# Nanobody variants against a Nocardioides WXG100 protein

The starting design is a nanobody (VHH) modelled against the helices of a WXG100 family type VII secretion target from Nocardioides.

Target: MTVNLTHDSMRRAIAALAKASHQLAEDSARADLRVTAFLDSGWSGVAAERFDEAWQEWKTAAEQVQDGLTSMSELVKAAHADLVHQDDESQRRLDSLAQRLVDRLG

Starting nanobody: QVQLVESGGGLVQAGGSLRLSCAASGFTSGIYSMRWYRQAPGKEREWVAAITSKSGNTYYADSVKGRFTISRDNAKNTVYLQMNSLKPEDTAVYYCNVEARTPSGRTRDYWGQGTQVTVSA

In silico complex, binder last:
């Protein structure tokens, strides 16, 4: 029961992190199209230039968060694969032992 | 000078495939991400896919996930979009976008001219 909850929790975390990363990418891209259209609408001067610079800095930071979320999802995925492998090896050892016991009793 | 050239567009039947390319030149270093957008007639331009330069992670809009694959050849400074299982609703002009650092140290978006993709029923 506890091992099943750990597997399920890890699978949910992998999915949630990946989904959050892709959602941020899509939302950032949508926002960028709207902001860029606004900046291209004829707004000019020092204030417009400072806003454009700040927006570009924000975009770079958002991409770093995207990559961080993806990296965390991949780390949990690798840890989950290790746990599954260990569980499979333990089951194979138990099955092998059980077969050897059956053979001796037979 | 900075230049983005898209290629690989054309006419294809539904269910078919196309591979788009975007060759980037004139960048010194500091390309942060490469992206594909598309715009159908009478519709707003929409994001399709992105690949980040540091990690190489890929991201897709829900409408193309599982059918399209973005990839990059760093040696050629070229980004690709492999489009499989094409549908008529994929018909659009596809634009390459690169976010990169200028020589003055600012970050800017650069856009290609677009390549037409037409998917017939």
């Amino acid at each position: 029961m506890t091992v099943n909850l750990t597997h399920d929790s890890m699978r949910r975390a992998i999915a949630a992190l990946a989904k959050a990363s892709h959602q941020l990418a899509e939302d950032s891209a949508r926002a960028d199209l709207r902001v860029t259209a606004f900046l291209d609408s004829g707004w000019s001067g020092v204030a417009a230039e400072r806003f454009d610079e700040a927006w570009q800095e924000w975009k770079t930071a958002a991409e770093q968060v995207q990559d961080g979320l993806t990296s965390m999802s991949e780390l949990v995925k690798a840890a989950h694969a290790d746990l599954v492998h260990q569980d499979d090896e333990s089951q194979r050892r138990l099955d092998s032992l059980a077969q050897r016991l059956v053979d001796r009793l037979g | 000078q900075v230049q983005l050239v898209e290629s690989g567009g054309g006419l294809v039947q539904a269910g078919g495939s196309l591979r788009l390319s975007c060759a980037a030149s004139g960048f010194t270093s500091g390309i942060y991400s490469m992206r594909w957008y598309r715009q159908a007639p009478g519709k707003e331009r929409e994001w399709v896919a992105a690949i980040t330069s540091k990690s190489g992670n890929t991201y897709y809009a829900d409408s193309v996930k599982g059918r399209f694959t973005i990839s990059r050849d760093n040696a050629k400074n070229t980004v690709y979009l492999q489009m499989n299982s094409l549908k008529p609703e994929d018909t659009a002009v596809y634009y390459c976008n690169v976010e990169a650092r200028t020589p003055s140290g600012r970050t800017r978006d650069y856009w290609g001219q677009g390549t037409q993709v037409t998917v017939s029923a």

Every statement about binding here rests on calculation, with structures and outcomes alike computed rather than measured. Numbering runs sequentially along each chain, not by an antibody scheme, and all mutations are in the binder.

The binder's framework residues Y37, R45 and W47 lie against the target stretch from A25 to L33. CDR2 gathers around target D67 and T70, CDR1 reaches target E63, and CDR3 meets target E53, Q56, K59 and T60. This design is the first running best.

## 1. R35D

R35, in CDR1, forms a salt bridge with target E63 while lying near the like-charged target K59. Reversing its charge is predicted to impair binding severely. No reliable pose emerges, probably because the long, basic side chain helps seat the binder.

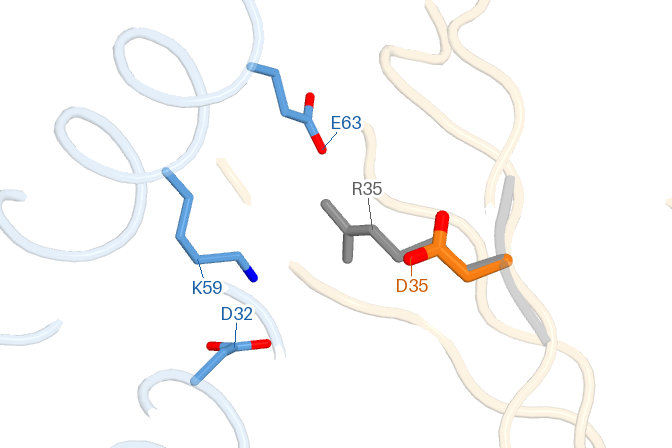
R35D overlaid on the earlier pose near target D32, K59 and E63, with the old side chain gray, the new one orange and target residues blue. Only one of the repeated predictions is pictured each time, with dashes for its possible hydrogen bonds; the text counts only contacts that most of the models share.

## 2. S33A+T107Y

S33 in CDR1 hydrogen-bonds to target E63, and T107 in CDR3 rests against target Q56. The pair is predicted to diminish binding sharply, leaving the placement uncertain. Either the missing hydroxyl or the bulky ring could be responsible.

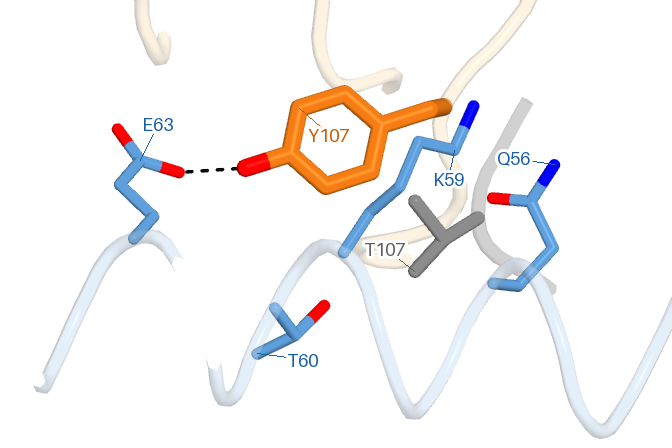
T107Y with target Q56, K59, T60 and E63.

## 3. R35A

Alanine replaces the arginine that pairs with target E63. Binding is predicted to be greatly impaired, with no dependable pose. Since no acid is introduced, losing arginine appears to be damaging in itself.

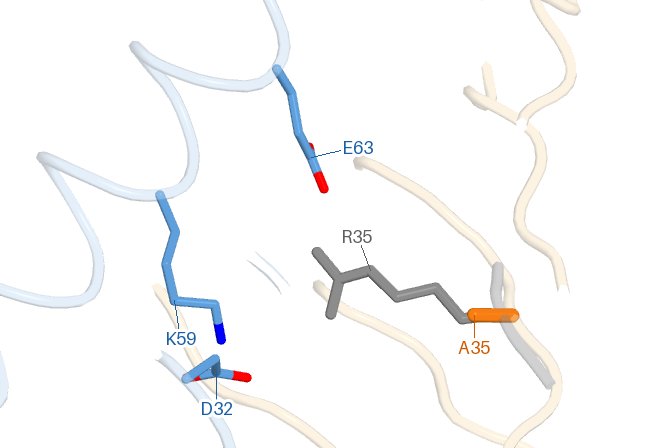
R35A overlaid on the earlier pose near target D32, K59 and E63.

## 4. R106E

R106 in CDR3 lies against target E53 and forms a salt bridge with it. Glutamate here is predicted to diminish binding greatly. The complex is no longer well defined, plausibly because an attraction to this acidic patch becomes a repulsion.

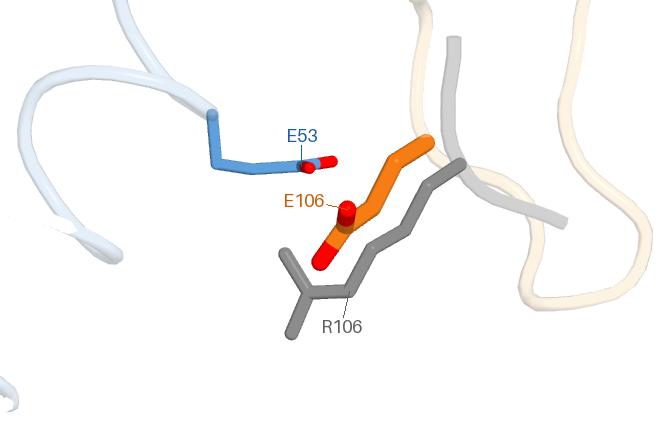
R106E overlaid on the earlier pose beside target E53.

## 5. Y59R+T107V

Binder Y59, in CDR2, packs against target H22, A25 and Q66 and hydrogen-bonds to target D67, T70 and the backbone at Q66 and D67. T107 touches target Q56. Together the mutations are predicted to impair binding heavily, and no clear pose remains. The tyrosine's broad network makes its loss the likelier cause, though this variant cannot separate the two.

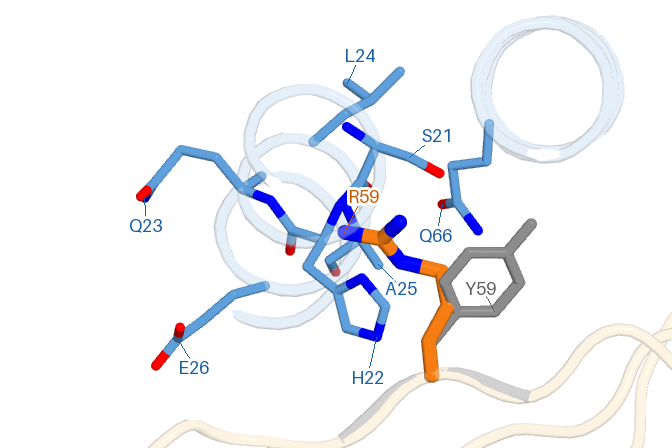
Y59R overlaid on the earlier pose near target S21, H22, A25, E26 and Q66.

## 6. Y59I

The same tyrosine, spanning target H22 to T70, now changes alone. Isoleucine is predicted to diminish binding drastically and gives no trustworthy placement. It is hydrophobic, but presumably cannot replace the ring's reach or the hydroxyl's hydrogen bonds.

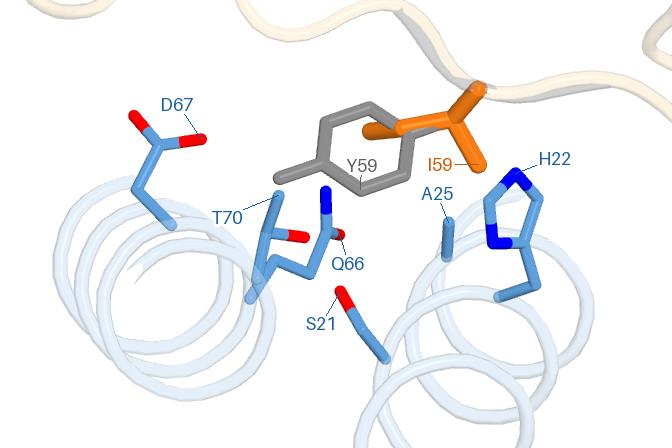
Y59I overlaid on the earlier pose near target H22, A25, Q66, D67 and T70.

## 7. G30E+T107R

G30 in CDR1 has no stable target contact, while T107 leans on target Q56. This variant is predicted to improve binding and becomes the running best.

R107 keeps the Q56 contact, hydrogen-bonds to target T60 and forms a salt bridge with target E63, while E30 makes no steady contact. Elsewhere, binder Y59 gains target S21, and binder Y60 and K65 reach target H22. Binder S33 loses target E63, and binder T52 loses its bond and packing with target D67. Arginine's reach to an acid is the likely benefit, although neither mutation is tested alone.

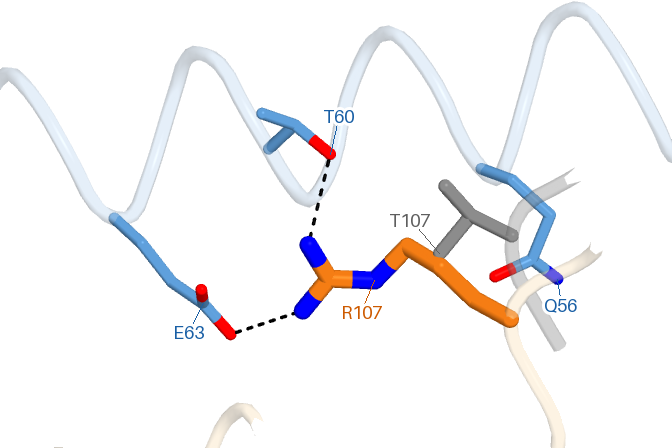
T107R with target Q56, T60 and E63.

## 8. R35D+R106K

In the new running best, R35 only grazes target D32, and R106 pairs with target D52. Changing both is predicted to impair binding severely, with no settled pose. R35D is already very damaging alone in the starting design, so this says little about lysine at 106.

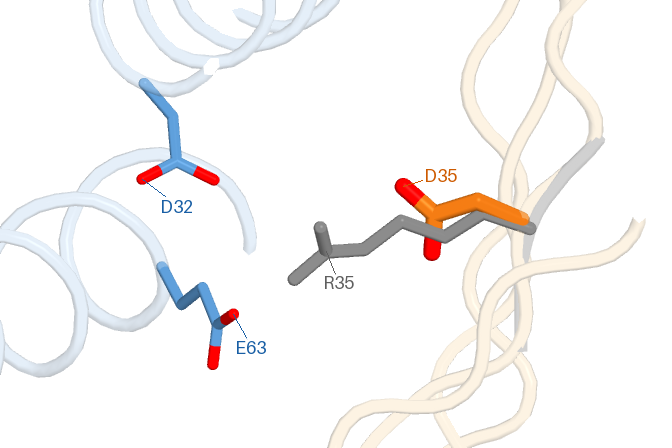
R35D overlaid on the earlier pose near target D32 and E63.

## 9. Y59T

Binder Y59 now packs against target S21, H22, A25 and Q66 and still bonds to target D67 and T70. Threonine is predicted to diminish binding steeply. The pose becomes unreliable, suggesting that a hydroxyl on a short side chain cannot span this site.

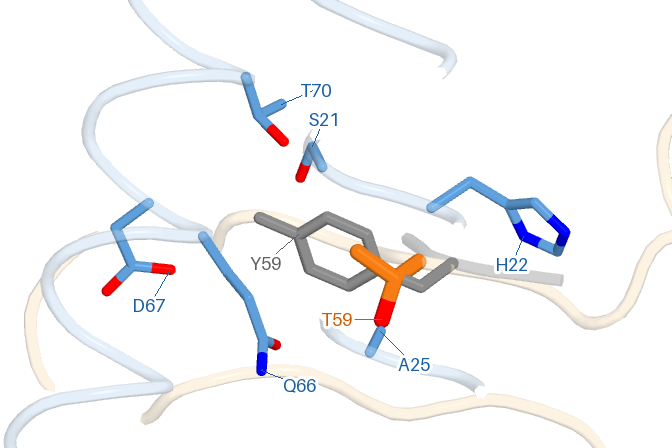
Y59T with target S21, H22, A25, Q66, D67 and T70.

## 10. N57D

N57 in CDR2 hydrogen-bonds to target D67 and rests on target T70. Despite its similar shape, aspartate is predicted to impair binding greatly. No convincing pose is found, probably because a hydrogen-bond donor gives way to a negative charge facing D67.

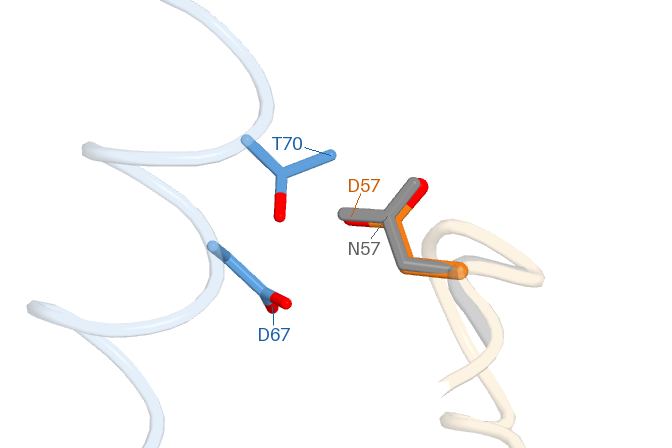
N57D overlaid on the earlier pose beside target D67 and T70.

## 11. E99P

E99 in CDR3 forms a salt bridge with target K59. Proline is predicted to leave binding about unchanged and is not carried forward. P99 has no steady contact, and binder Y59 loses target S21, but binder S33 and T52 recover their contacts with target E63 and D67. The salt bridge seems dispensable, or its loss is offset.

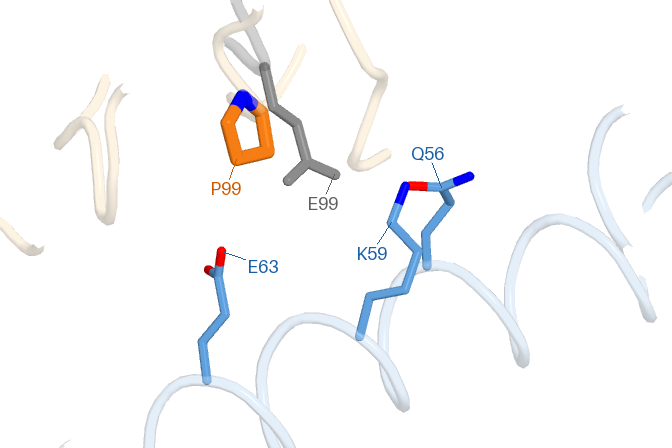
E99P with target Q56, K59 and E63.

## 12. R35S

Serine replaces the arginine that brushes target D32. Binding is predicted to be sharply diminished, again without a credible pose. So light a contact does not explain the loss; R35 may support neighbouring binder residues or balance the acidic surroundings.

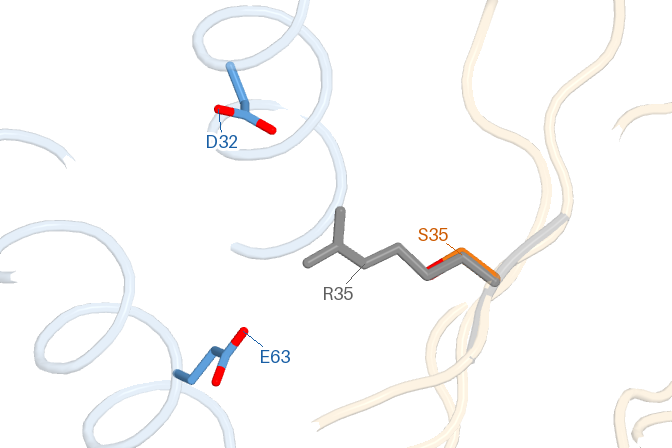
R35S overlaid on the earlier pose near target D32 and E63.

## 13. Y59N

Asparagine takes the place of the tyrosine lying between target H22 and D67. It is predicted to impair binding heavily, and the binder's position becomes uncertain. An amide can hydrogen-bond, but the site apparently needs tyrosine's length and flat packing surface too.

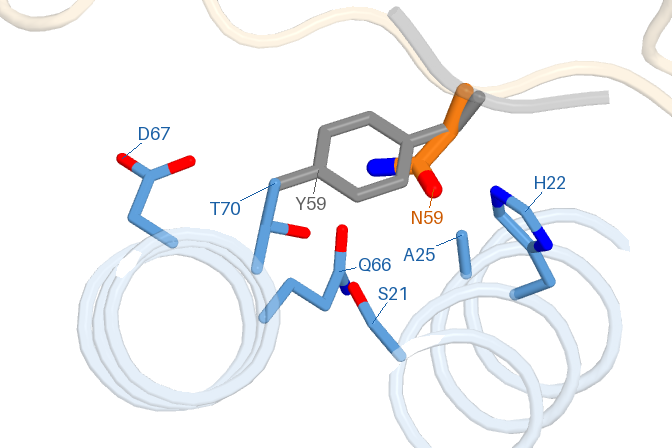
Y59N with target S21, H22, A25, Q66, D67 and T70.

## 14. T52R

Binder T52, in CDR2, makes only marginal contact with target D67. Arginine is predicted to boost binding, and this variant becomes the running best. R52 lies along target E63, hydrogen-bonds to target Q66 and forms a salt bridge with D67, while binder R107 leaves target Q56. A long, positive side chain appears to fill an underused space among acidic residues.

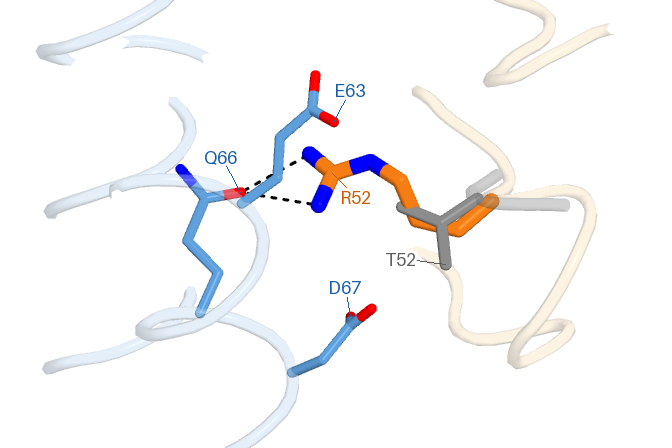
T52R with target E63, Q66 and D67.

## 15. R52D

Aspartate replaces the arginine that engages target E63, Q66 and D67. The swap is predicted to diminish binding greatly. Binder D52 sits near the like-charged target D67, and binder Y59 loses its bonds to the target backbone. New contacts from binder R106 and R107 to target Q56 do not compensate. Repulsion and the lost salt bridge probably unsettle CDR2.

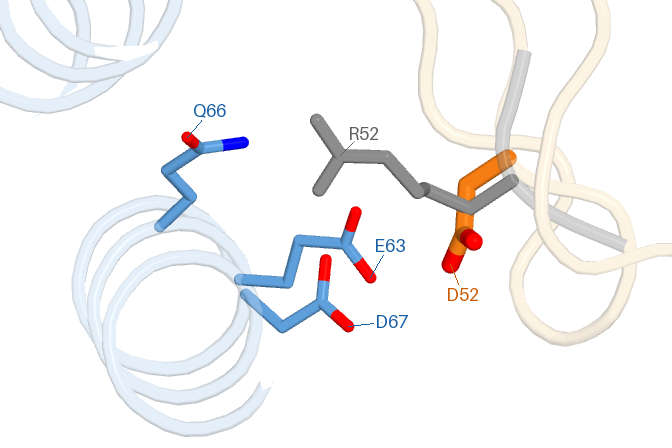
R52D with target E63, Q66 and D67.

## 16. S29Y

S29 in CDR1 has no lasting contact with the target. With tyrosine, predicted binding is much the same, so the running best stands. Binder R106 gains packing against target E53, but Y29 itself makes no steady contact and probably lies too far away to matter.

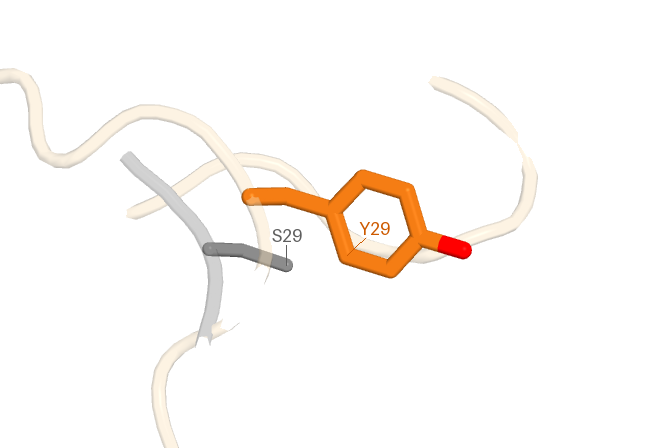
S29Y, with no target residue close enough to be drawn.

## 17. Y32S+E99Q

Y32 in CDR1 has no stable contact, while E99 pairs with target K59 but lies near the like-charged target E63. The variant is predicted to have little effect on binding and is set aside.

S32 remains uninvolved, and Q99 hydrogen-bonds to target Q56 and T60. The salt bridge to target E63 passes from binder R107 to R52, while binder R45 and R106 gain packing on target L33 and E53, respectively. These exchanges seem to cancel out.

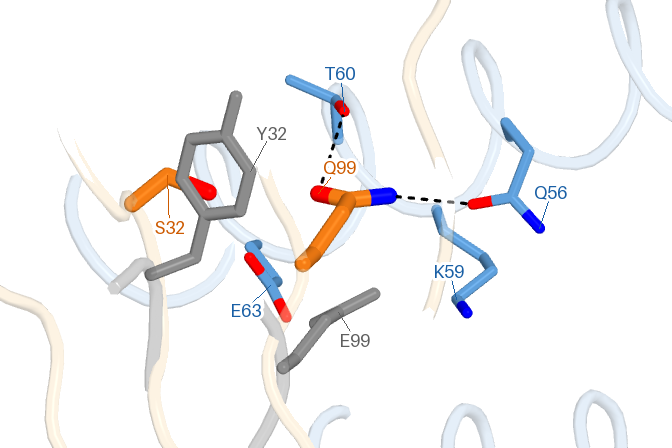
E99Q and Y32S with target Q56, K59, T60 and E63.

## 18. M34I+E99Q

M34 in CDR1 makes no steady contact, and E99 sits between target K59 and E63. Predicted binding stays about level, and neither mutation is kept. I34 remains off the interface, Q99 only skims target D32, K59 and E63, and binder R35 gains a salt bridge with target D32. Removing the charge at 99 may give up about as much attraction as repulsion.

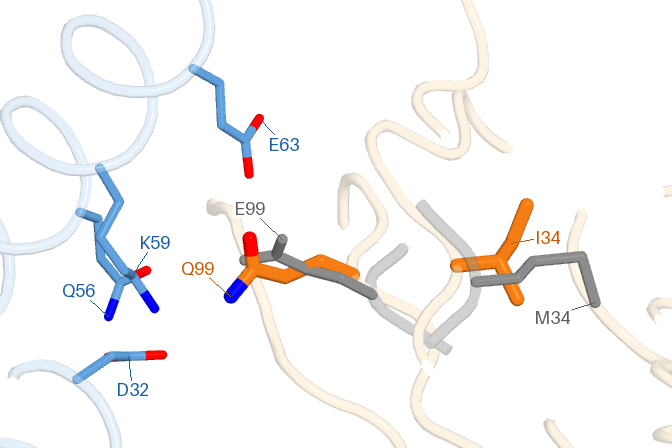
E99Q and M34I with target D32, Q56, K59 and E63.

## The final design and what the target favors

The best design overall is variant 14, carrying G30E+T52R+T107R. It is predicted to improve binding greatly over the start, though the modelled interface is only moderately confident.

Final nanobody: QVQLVESGGGLVQAGGSLRLSCAASGFTSEIYSMRWYRQAPGKEREWVAAIRSKSGNTYYADSVKGRFTISRDNAKNTVYLQMNSLKPEDTAVYYCNVEARTPSGRRRDYWGQGTQVTVSA

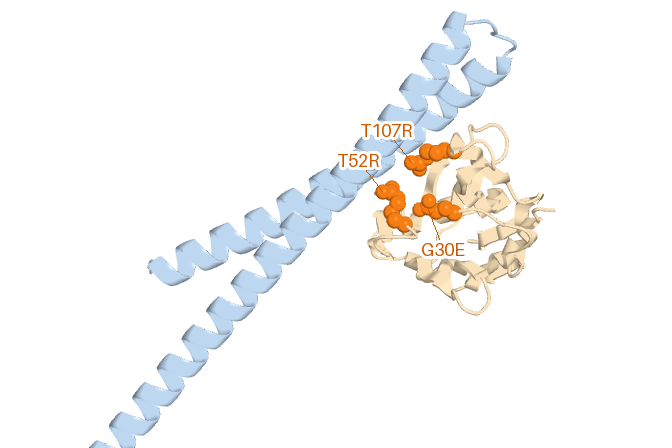
The final complex, with the target pale blue, the binder pale orange and side chains that differ from the start as orange spheres.

The predictions favor long, basic side chains facing the target's acids: binder R52 at target D67, R107 at target E63, and R106 near target D52 and E53. They also favor keeping binder R35, even where its direct contacts are faint.

Binder position 59 calls for tyrosine, which both packs and hydrogen-bonds, and position 57 for a neutral donor such as asparagine toward target D67. The binder's aromatic Y37, W47 and W111 cover target A25, A29 and L33, though they are untested. Position 99 tolerates proline or glutamine, and changes at 29, 32 and 34 bring no evident gain.

Above all, the predictions argue against acids at binder positions 35, 52, 57 and 106, against shortening R35, and against giving up the tyrosine at 59.